The target is a DUF4219 domain-containing protein from Spodoptera exigua: MTTSSNGPYTMEKLKGTENYSTWKFSMKMVLIHEELWEYVEQETSDDKKGNKALARIALSVQPSVIPYIRTAKSAYEAWNNLKKKDVRRQRSMQKTRLTQEFVWN

The starting binder is a 119-residue nanobody (VHH): QVQLVESGGGLVQAGGSLRLSCAASGSISDDYAMGWYRQAPGKQRELVAAINIDGLTSYADSVKGRFTISRDNAKNTVYLQMNSLKPGDTAVYYCNLDDLDEPSGLSYWGQGTQVTVSS

Predicted starting complex, target first:
């Protein structure tokens, strides 16, 4: 089965833990295609492309996810904030033995 | 660590086909993608195709409809079927395995295999 995306508007937006893995792959492919992945991979000094990468990430998440990246000053920070949030939620689910999927709050 | 072994490159006439394979071994994370990049002389390395553990794919526009990436989950192996090859597809093709949880470059690369398409 083949899926492709021309931009963050055509891919499923990040809702939370339930689609984080799929979102990560799709968003990375978009950023690579637009030659923006290097601004997510590490902090850079190129404000124009770095800000474009950050905007792409922000446009690819549900409004309920925006608070977790609102304080990010770079695409690198935004990506890592989302990774950290997912790790914390997965640890909490393991400790409480939750049986239902979470939506990020 | 992860080791990647590529095979299947070579010389082929325009319009022909090749199938690349890449076998991954070692300690592989639960959330990863595998794929192929290529680099022609004087050009930057570019993504050709990628596939994640769930089978979602992504292709460069220049290869859509001609190349198909697939995976054998039991063997941790990905394949790139390259049809209708053009001289512009000539490049060194590198297998790549990405840990999707580590954006700062926890990636593994093969040594590359040459694909040459003659007219």
């Amino acid at each position: 089965m083949t899926t492709s995306s021309n931009g963050p508007y055509t891919m499923e937006k990040l809702k939370g833990t339930e689609n984080y893995s799929t979102w990560k792959f799709s968003m990375k492919m978009v950023l690579i295609h637009e030659e923006l992945w290097e601004y997510v991979e590490q902090e850079t000094s190129d404000d124009k492309k770095g800000n474009k990468a950050l905007a792409r990430i922000a446009l690819s998440v549900q409004p309920s996810v925006i608070p977790y990246i609102r304080t990010a000053k770079s695409a690198y920070e935004a990506w890592n904030n989302l990774k950290k949030k997912d790790v914390r939620r997965q640890r909490s689910m393991q400790k409480t033995r939750l049986t239902q999927e979470f939506v990020w709050n | 660590q992860v080791q990647l072994v590529e095979s299947g490159g070579g010389l082929v006439q325009a319009g022909g086909s090749l199938r690349l394979s890449c076998a991954a071994s070692g300690s592989i994370s639960d959330d990863y993608a595998m794929g192929w990049y290529r680099q022609a002389p004087g050009k930057q390395r570019e993504l050709v195709a990628a596939i994640n553990i769930d089978g979602l794919t992504s292709y460069a526009d220049s290869v859509k409809g001609r190349f198909t990436i697939s995976r054998d989950n039991a063997k941790n192996t990905v394949y790139l079927q390259m049809n209708s090859l053009k001289p512009g597809d000539t490049a060194v093709y590198y297998c790549n395995l990405d840990d999707l949880d580590e954006p700062s470059g926890l990636s593994y690369w093969g040594q590359g295999t040459q694909v040459t398409v003659s007219s």

The site is largely helical. Binder A33, A50, N52, L56 and L100 surround target F25, while binder L47 and S58 meet target I32 and M29. Binder D31 and D101 form salt bridges with target K24, as binder D98 does with target K28. Numbering is sequential along each chain and follows no antibody scheme. All structures are computed, so every effect on binding is a prediction rather than a measurement.

## Round 1: L56→F, T57→E

Set against the starting design, L56→F with T57→E is at a disadvantage in predicted binding. In CDR2, phenylalanine covers target T22 and F25 as leucine does, and position 57 stays peripheral. Binder S58 gains contact with target F25 while binder L100 loses target K24, an exchange that does not clearly explain the decline.

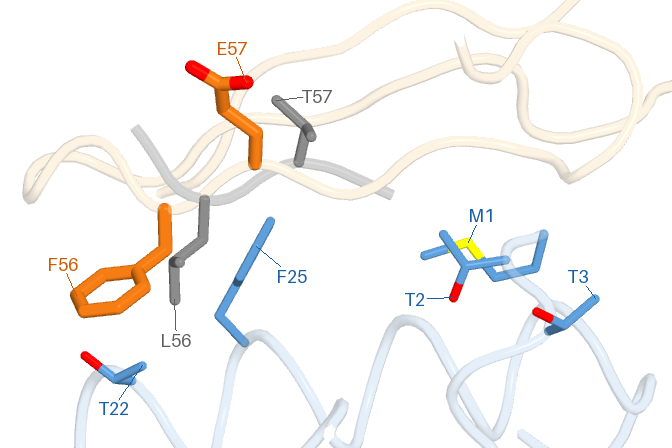
L56→F and T57→E near target T22 and F25, with old side chains gray, new ones orange and target residues blue. Throughout, dashed lines are the polar contacts of just the one model drawn; the text counts only contacts that most of the models share.

## Round 2: D31→Q, D98→Y

D31→Q and D98→Y leave the binder's modelled hold far looser than at the start. Binder D31, in CDR1, ordinarily engages target S21 and K24, and D98, in CDR3, pairs with target K28. The variant cannot be placed reliably, plausibly because both lysines lose a negatively charged partner.

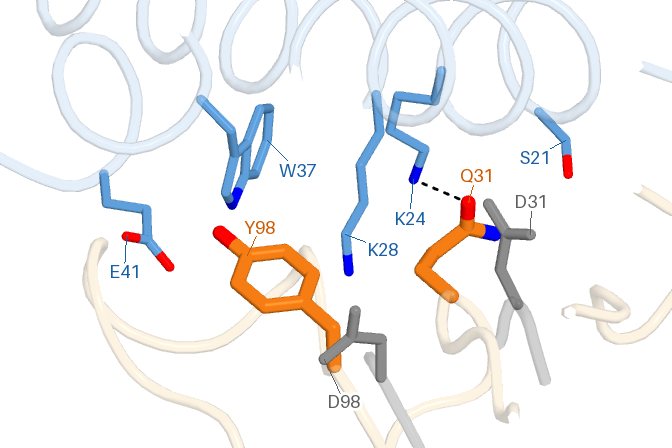
D31→Q and D98→Y with target S21, K24 and K28.

## Round 3: Y59→H, D101→N

With Y59→H and D101→N, predicted binding improves. Neither residue at binder position 59 touches the target steadily. At 101, the neutral amide replaces a salt bridge to target K24 with a hydrogen bond and keeps the backbone bond to target K83. Charge thus seems dispensable here, although neither swap can be credited alone. Both are carried forward in the best design so far.

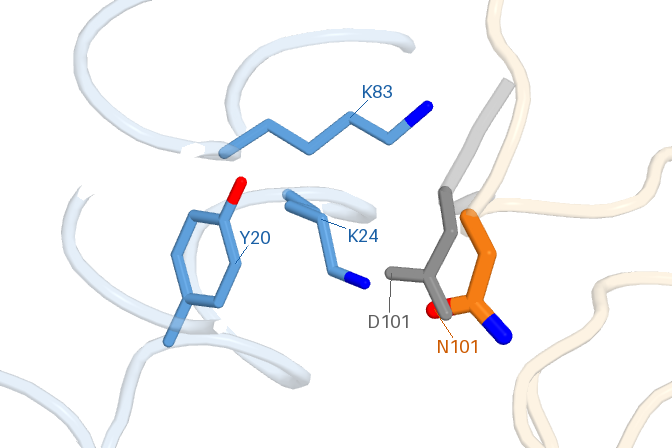
D101→N beside target Y20, K24 and K83.

## Round 4: D98→I, E102→N

Between D98→I with E102→N and the best design so far, the predicted advantage lies heavily with the latter. Isoleucine rests against target K28 and M29 but cannot form aspartate's salt bridge, and asparagine gives up glutamate's bridge to target K83. The binder shifts, gaining a backbone bond from its D99 to target K28 and losing the bond from its D31 to target S21. Nonpolar contact appears a poor substitute for these charge pairs.

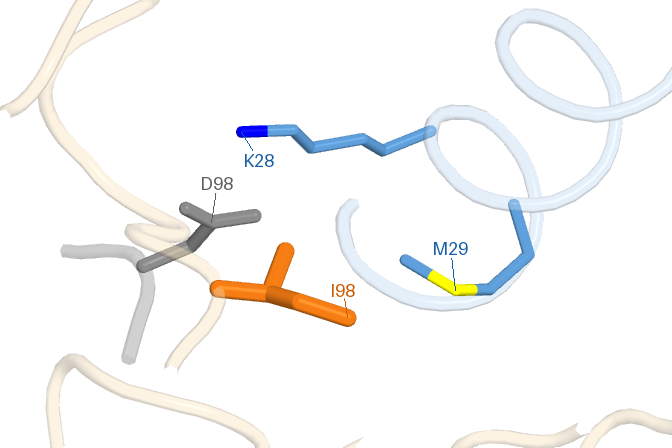
D98→I beside target K28 and M29.

## Round 5: L56→Y, N101→W

L56→Y and N101→W are expected to loosen the hold greatly. Tyrosine adds target T22 to leucine's contact with F25. Tryptophan abandons asparagine's hydrogen bonds to target K24 and K83 and lies against target D86, R88 and R89, suggesting that the bulky ring does not fit the original polar niche.

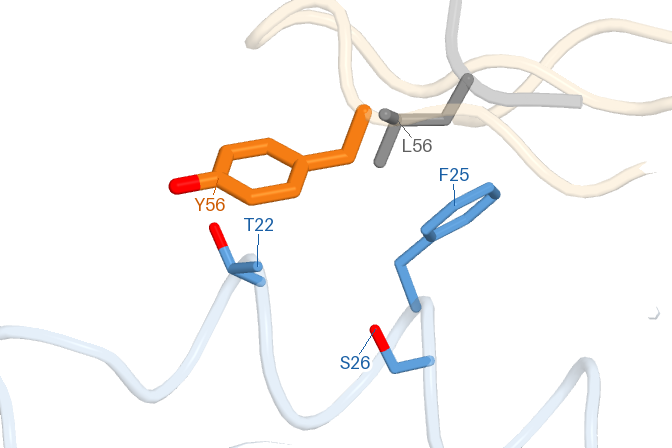
L56→Y near target T22, F25 and S26.

## Round 6: D31→F, N52→Q

After D31→F and N52→Q, computed binding worsens sharply, and no dependable pose emerges. Phenylalanine cannot reproduce aspartate's polar bonds to target S21 and K24, while glutamine lengthens a side chain that already touches target F25. Either change could be responsible.

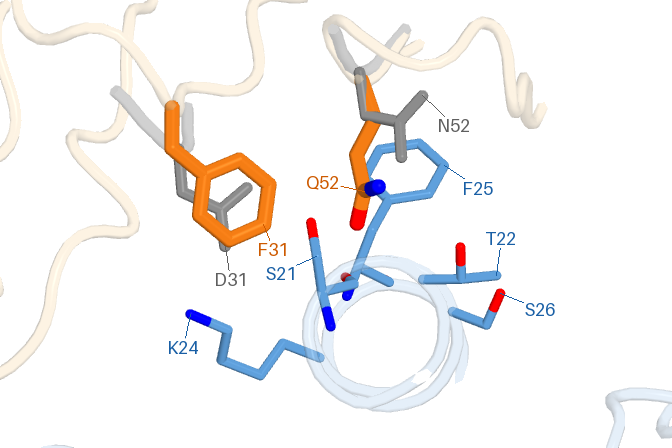
D31→F and N52→Q laid onto the earlier pose, near target S21, K24 and F25.

## Round 7: N101→D, S104→V

N101→D with S104→V trails the best design so far in predicted binding. The restored aspartate only grazes target K24, lacking both of asparagine's hydrogen bonds, and valine loses serine's contact with target E41. Between them, binder E102 loses its bridge to target K83 and binder P103 leaves target W37 and W79. This stretch of CDR3 seems to behave as a unit.

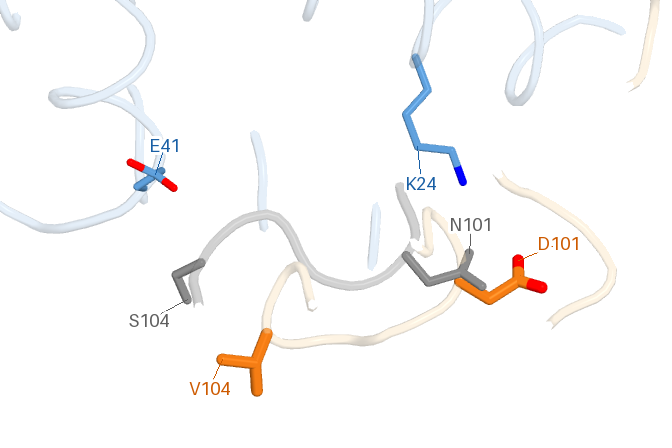
N101→D and S104→V with target K24 and E41.

## Round 8: L56→V, P103→D

L56→V and P103→D weaken the modelled grip. Valine retains target F25 and adds T22. Aspartate trades proline's packing against target W37 and W79 for a salt bridge to K83. Binder N101 also loses both hydrogen bonds, and binder A50 loses target M29, so the new charge pair apparently fails to repay the losses.

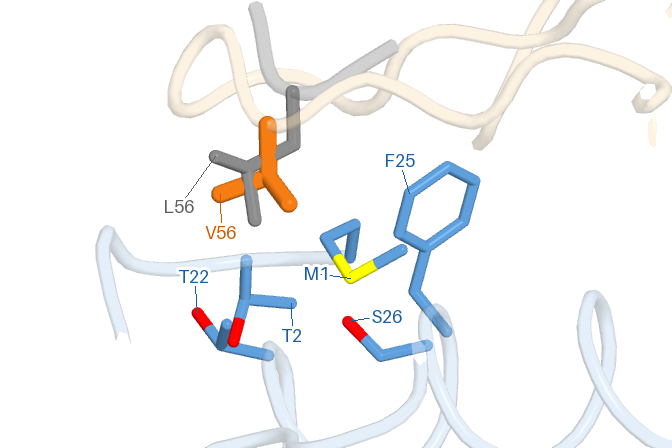
L56→V near target T22, F25 and S26.

## Round 9: A33→P, P103→H

For A33→P with P103→H, the prediction is much poorer binding. Proline at 33 still meets target F25, though it may strain the CDR1 backbone. Histidine at 103 loses target W37 and W79, and binder E102 no longer pairs with target K83. The rigid ring of P103 may help position its neighbor.

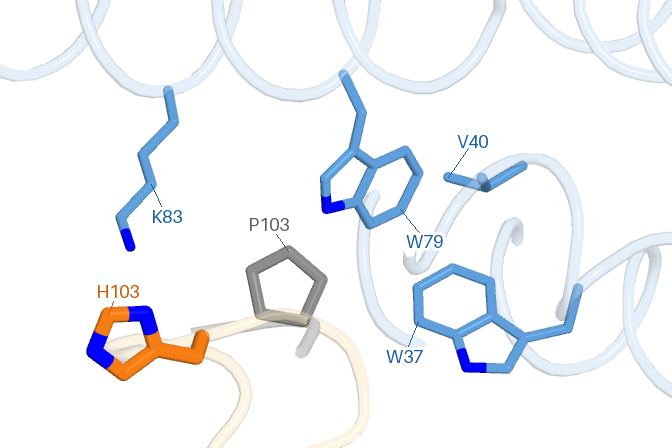
P103→H with target W37, W79 and K83.

## Round 10: S58→N, E102→I

Comparing S58→N and E102→I with the best design so far, predicted binding favors the existing design. Asparagine keeps serine's contact with target M29, adds F25 and hydrogen-bonds to H33. Isoleucine, however, forfeits the bridge to target K83, and binder P103 exchanges target W37 for K83. The CDR3 losses may outweigh the CDR2 gains.

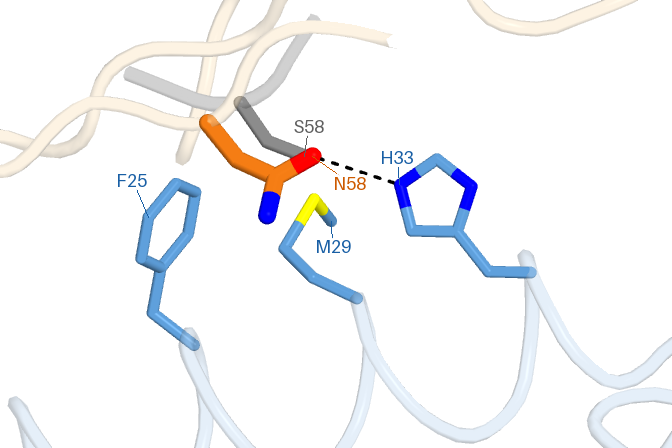
S58→N beside target F25, M29 and H33.

## Round 11: S58→L, N101→P

S58→L and N101→P leave the predicted hold much looser, with the binder in a different pose. Leucine meets target S26 instead of M29, and position 101 loses its bonds to target K24 and K83. Proline has neither a polar side chain nor a backbone NH, and may reshape the loop.

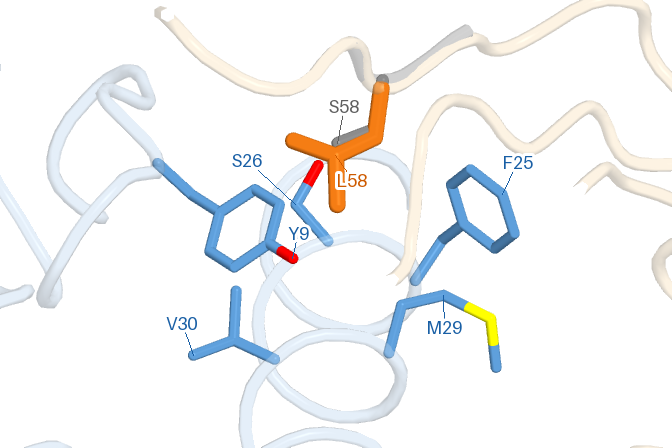
S58→L near target F25, S26 and M29, with the old binder laid onto the new pose.

## Round 12: D31→E, L56→E

With D31→E and L56→E, modelled binding deteriorates severely, and the variant's placement is uncertain. Glutamate preserves the charge at 31 but may be too long to engage target S21 and K24 together. At 56 it puts a charge where leucine covers the nonpolar ring of target F25, an equally plausible cause.

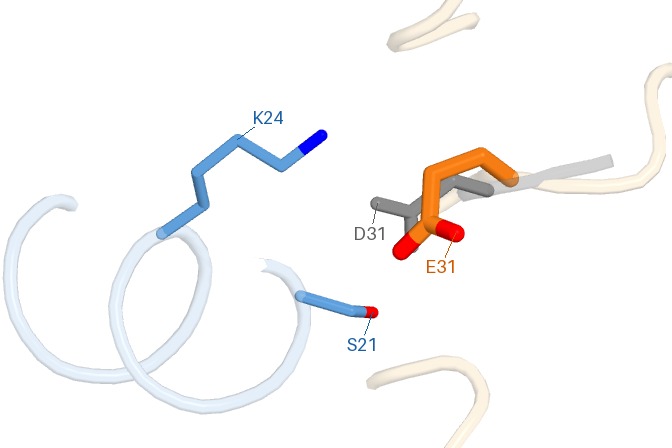
D31→E laid onto the earlier pose, beside target S21 and K24.

## Round 13: I51→N, T57→V

I51→N with T57→V falls far behind the best design so far in computed binding. Both positions only brush the target before and after. Binder S58 gains target F25 and binder A50 loses target M29, which hardly explains so large an effect. Isoleucine may support CDR2 from within, a role ill suited to polar asparagine.

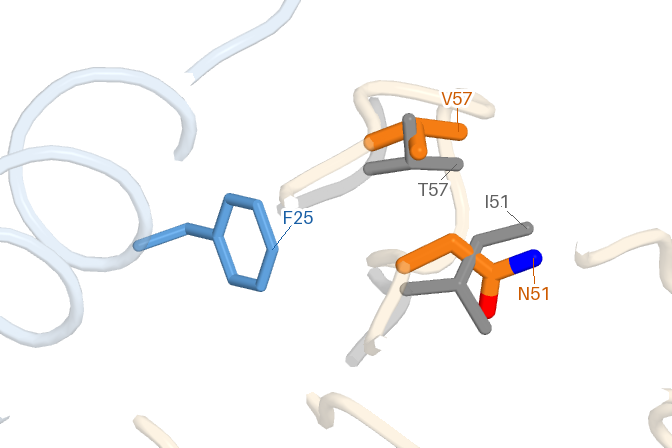
I51→N and T57→V near target F25.

## Round 14: S58→N, E102→L

S58→N and E102→L slacken the expected hold. Asparagine again keeps target M29 and bonds to H33, while leucine cannot maintain glutamate's salt bridge to target K83. As in round 10, losing that charge pair is the likelier cost.

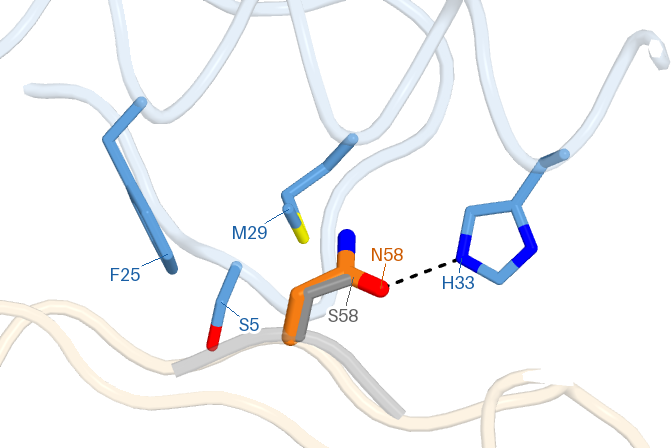
S58→N with target S5, F25, M29 and H33.

## Round 15: E102→D, P103→S

Following E102→D and P103→S, predicted binding declines. The shorter acid scarcely reaches target K83, serine loses proline's contacts with target W37 and W79, and binder N101 loses its bond to target K24. Negative charge alone apparently does not secure the bridge, which may also depend on reach and loop shape.

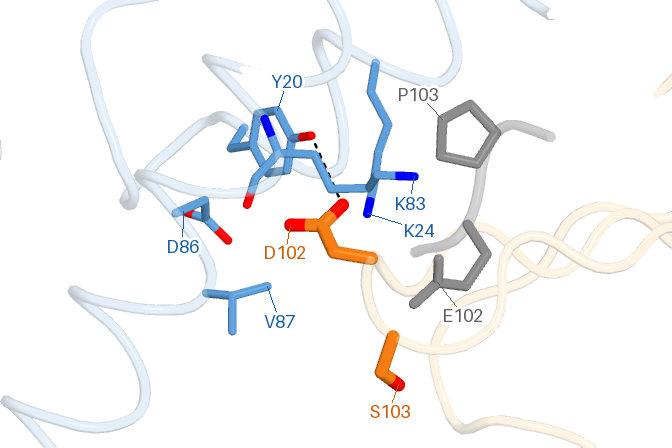
E102→D and P103→S near target K24 and K83, with the old binder laid onto the new pose.

## Round 16: L100→V, N101→S

Against L100→V with N101→S, the best design so far keeps a large predicted advantage. Valine touches target K24 and F25 but lacks leucine's backbone hydrogen bond to K24. Serine rests against the same lysine without asparagine's bonds to it and to target K83. Proximity seems insufficient to replace these directional interactions.

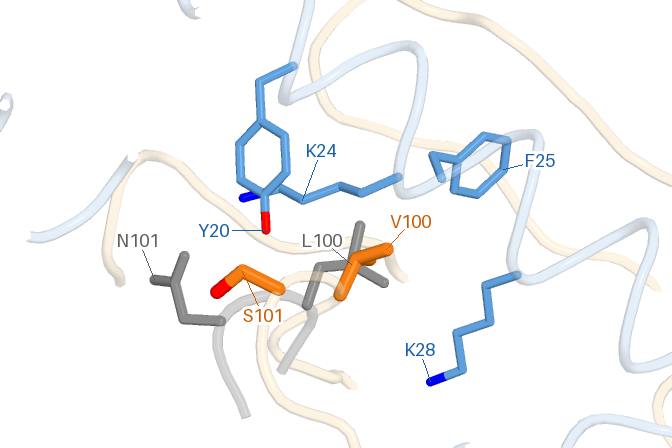
L100→V and N101→S beside target K24, F25 and K28.

## Round 17: D54→Q, S58→N

D54→Q and S58→N tighten the modelled hold. Where aspartate only skims target S21 and T22, the longer glutamine hydrogen-bonds to the first and lies against the second. Asparagine retains target M29, adds F25 and bonds to H33, which binder L47 now also touches. The swaps are not tested separately, but the result fits the idea that replacing binder E102 is the liability in rounds 10 and 14. Both are carried forward.

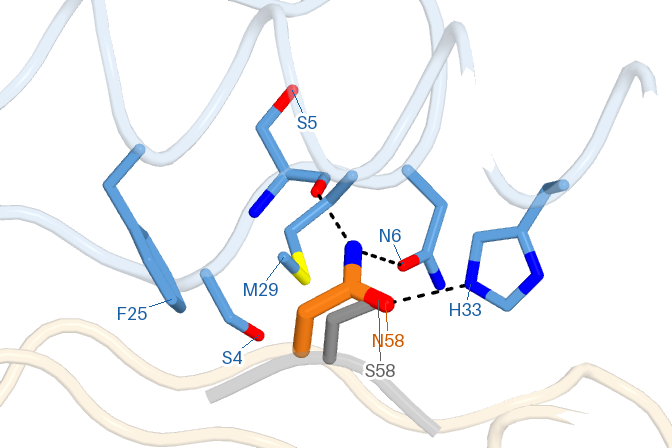
S58→N near target N6, F25, M29 and H33.

## Round 18: D31→S, A33→F

When D31→S and A33→F are added to this updated design, predicted binding drops steeply, leaving no trustworthy pose. Serine cannot supply aspartate's salt bridge to target K24, and phenylalanine may crowd target F25, which a small alanine already reaches.

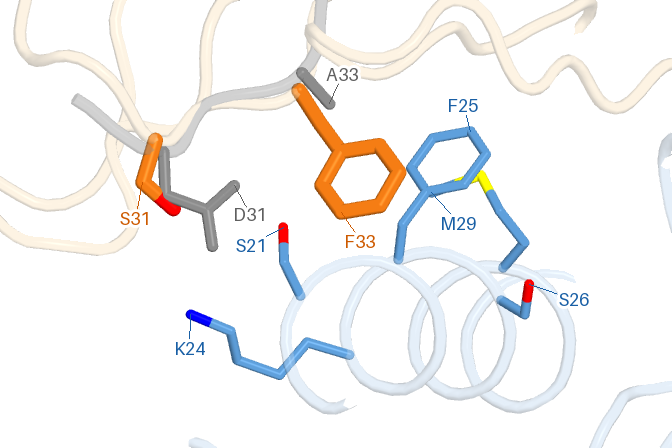
D31→S and A33→F laid onto the earlier pose, near target S21, K24 and F25.

## The resulting design

The overall best design comes from round 17 and carries D54→Q, S58→N, Y59→H and D101→N. It is predicted to bind far better than the start, with moderate confidence in the modelled interface.

Its sequence is: QVQLVESGGGLVQAGGSLRLSCAASGSISDDYAMGWYRQAPGKQRELVAAINIQGLTNHADSVKGRFTISRDNAKNTVYLQMNSLKPGDTAVYYCNLDDLNEPSGLSYWGQGTQVTVSS

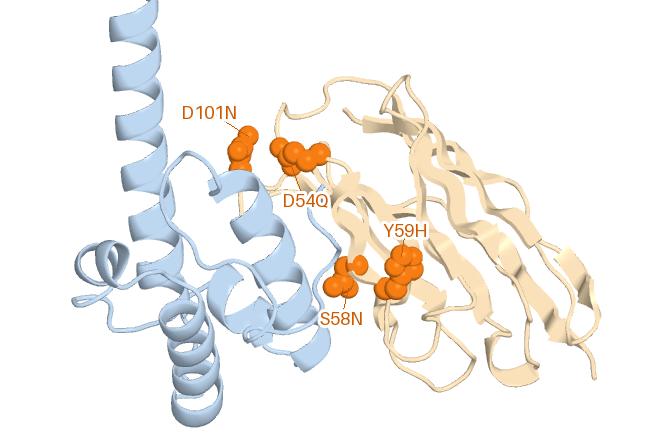
The final complex, with the target pale blue, the binder pale orange and side chains that differ from the start as orange spheres.

The predictions favor a close-fitting cover over target F25 and M29, supplied by binder A33, L47, A50, N52, L56 and L100. Around it, they favor acids at binder D31, D98 and E102, facing target K24, K28 and K83 respectively. Neutral amides suit the hydrogen-bonding positions, with binder Q54 meeting target S21, N58 meeting target H33 and N101 meeting target K24. Proline at binder 103 suits target W37 and W79.

Because every round pairs two swaps, these individual preferences remain inferences. Within that limit, the predictions argue against replacing binder D31, since no variant lacking it has a reliable pose, and against neutralizing the other two acids. They also discourage crowding target F25 or placing charge beside it, making binder I51 polar, and disturbing the hydrogen bonds and shape of CDR3 from L100 to S104.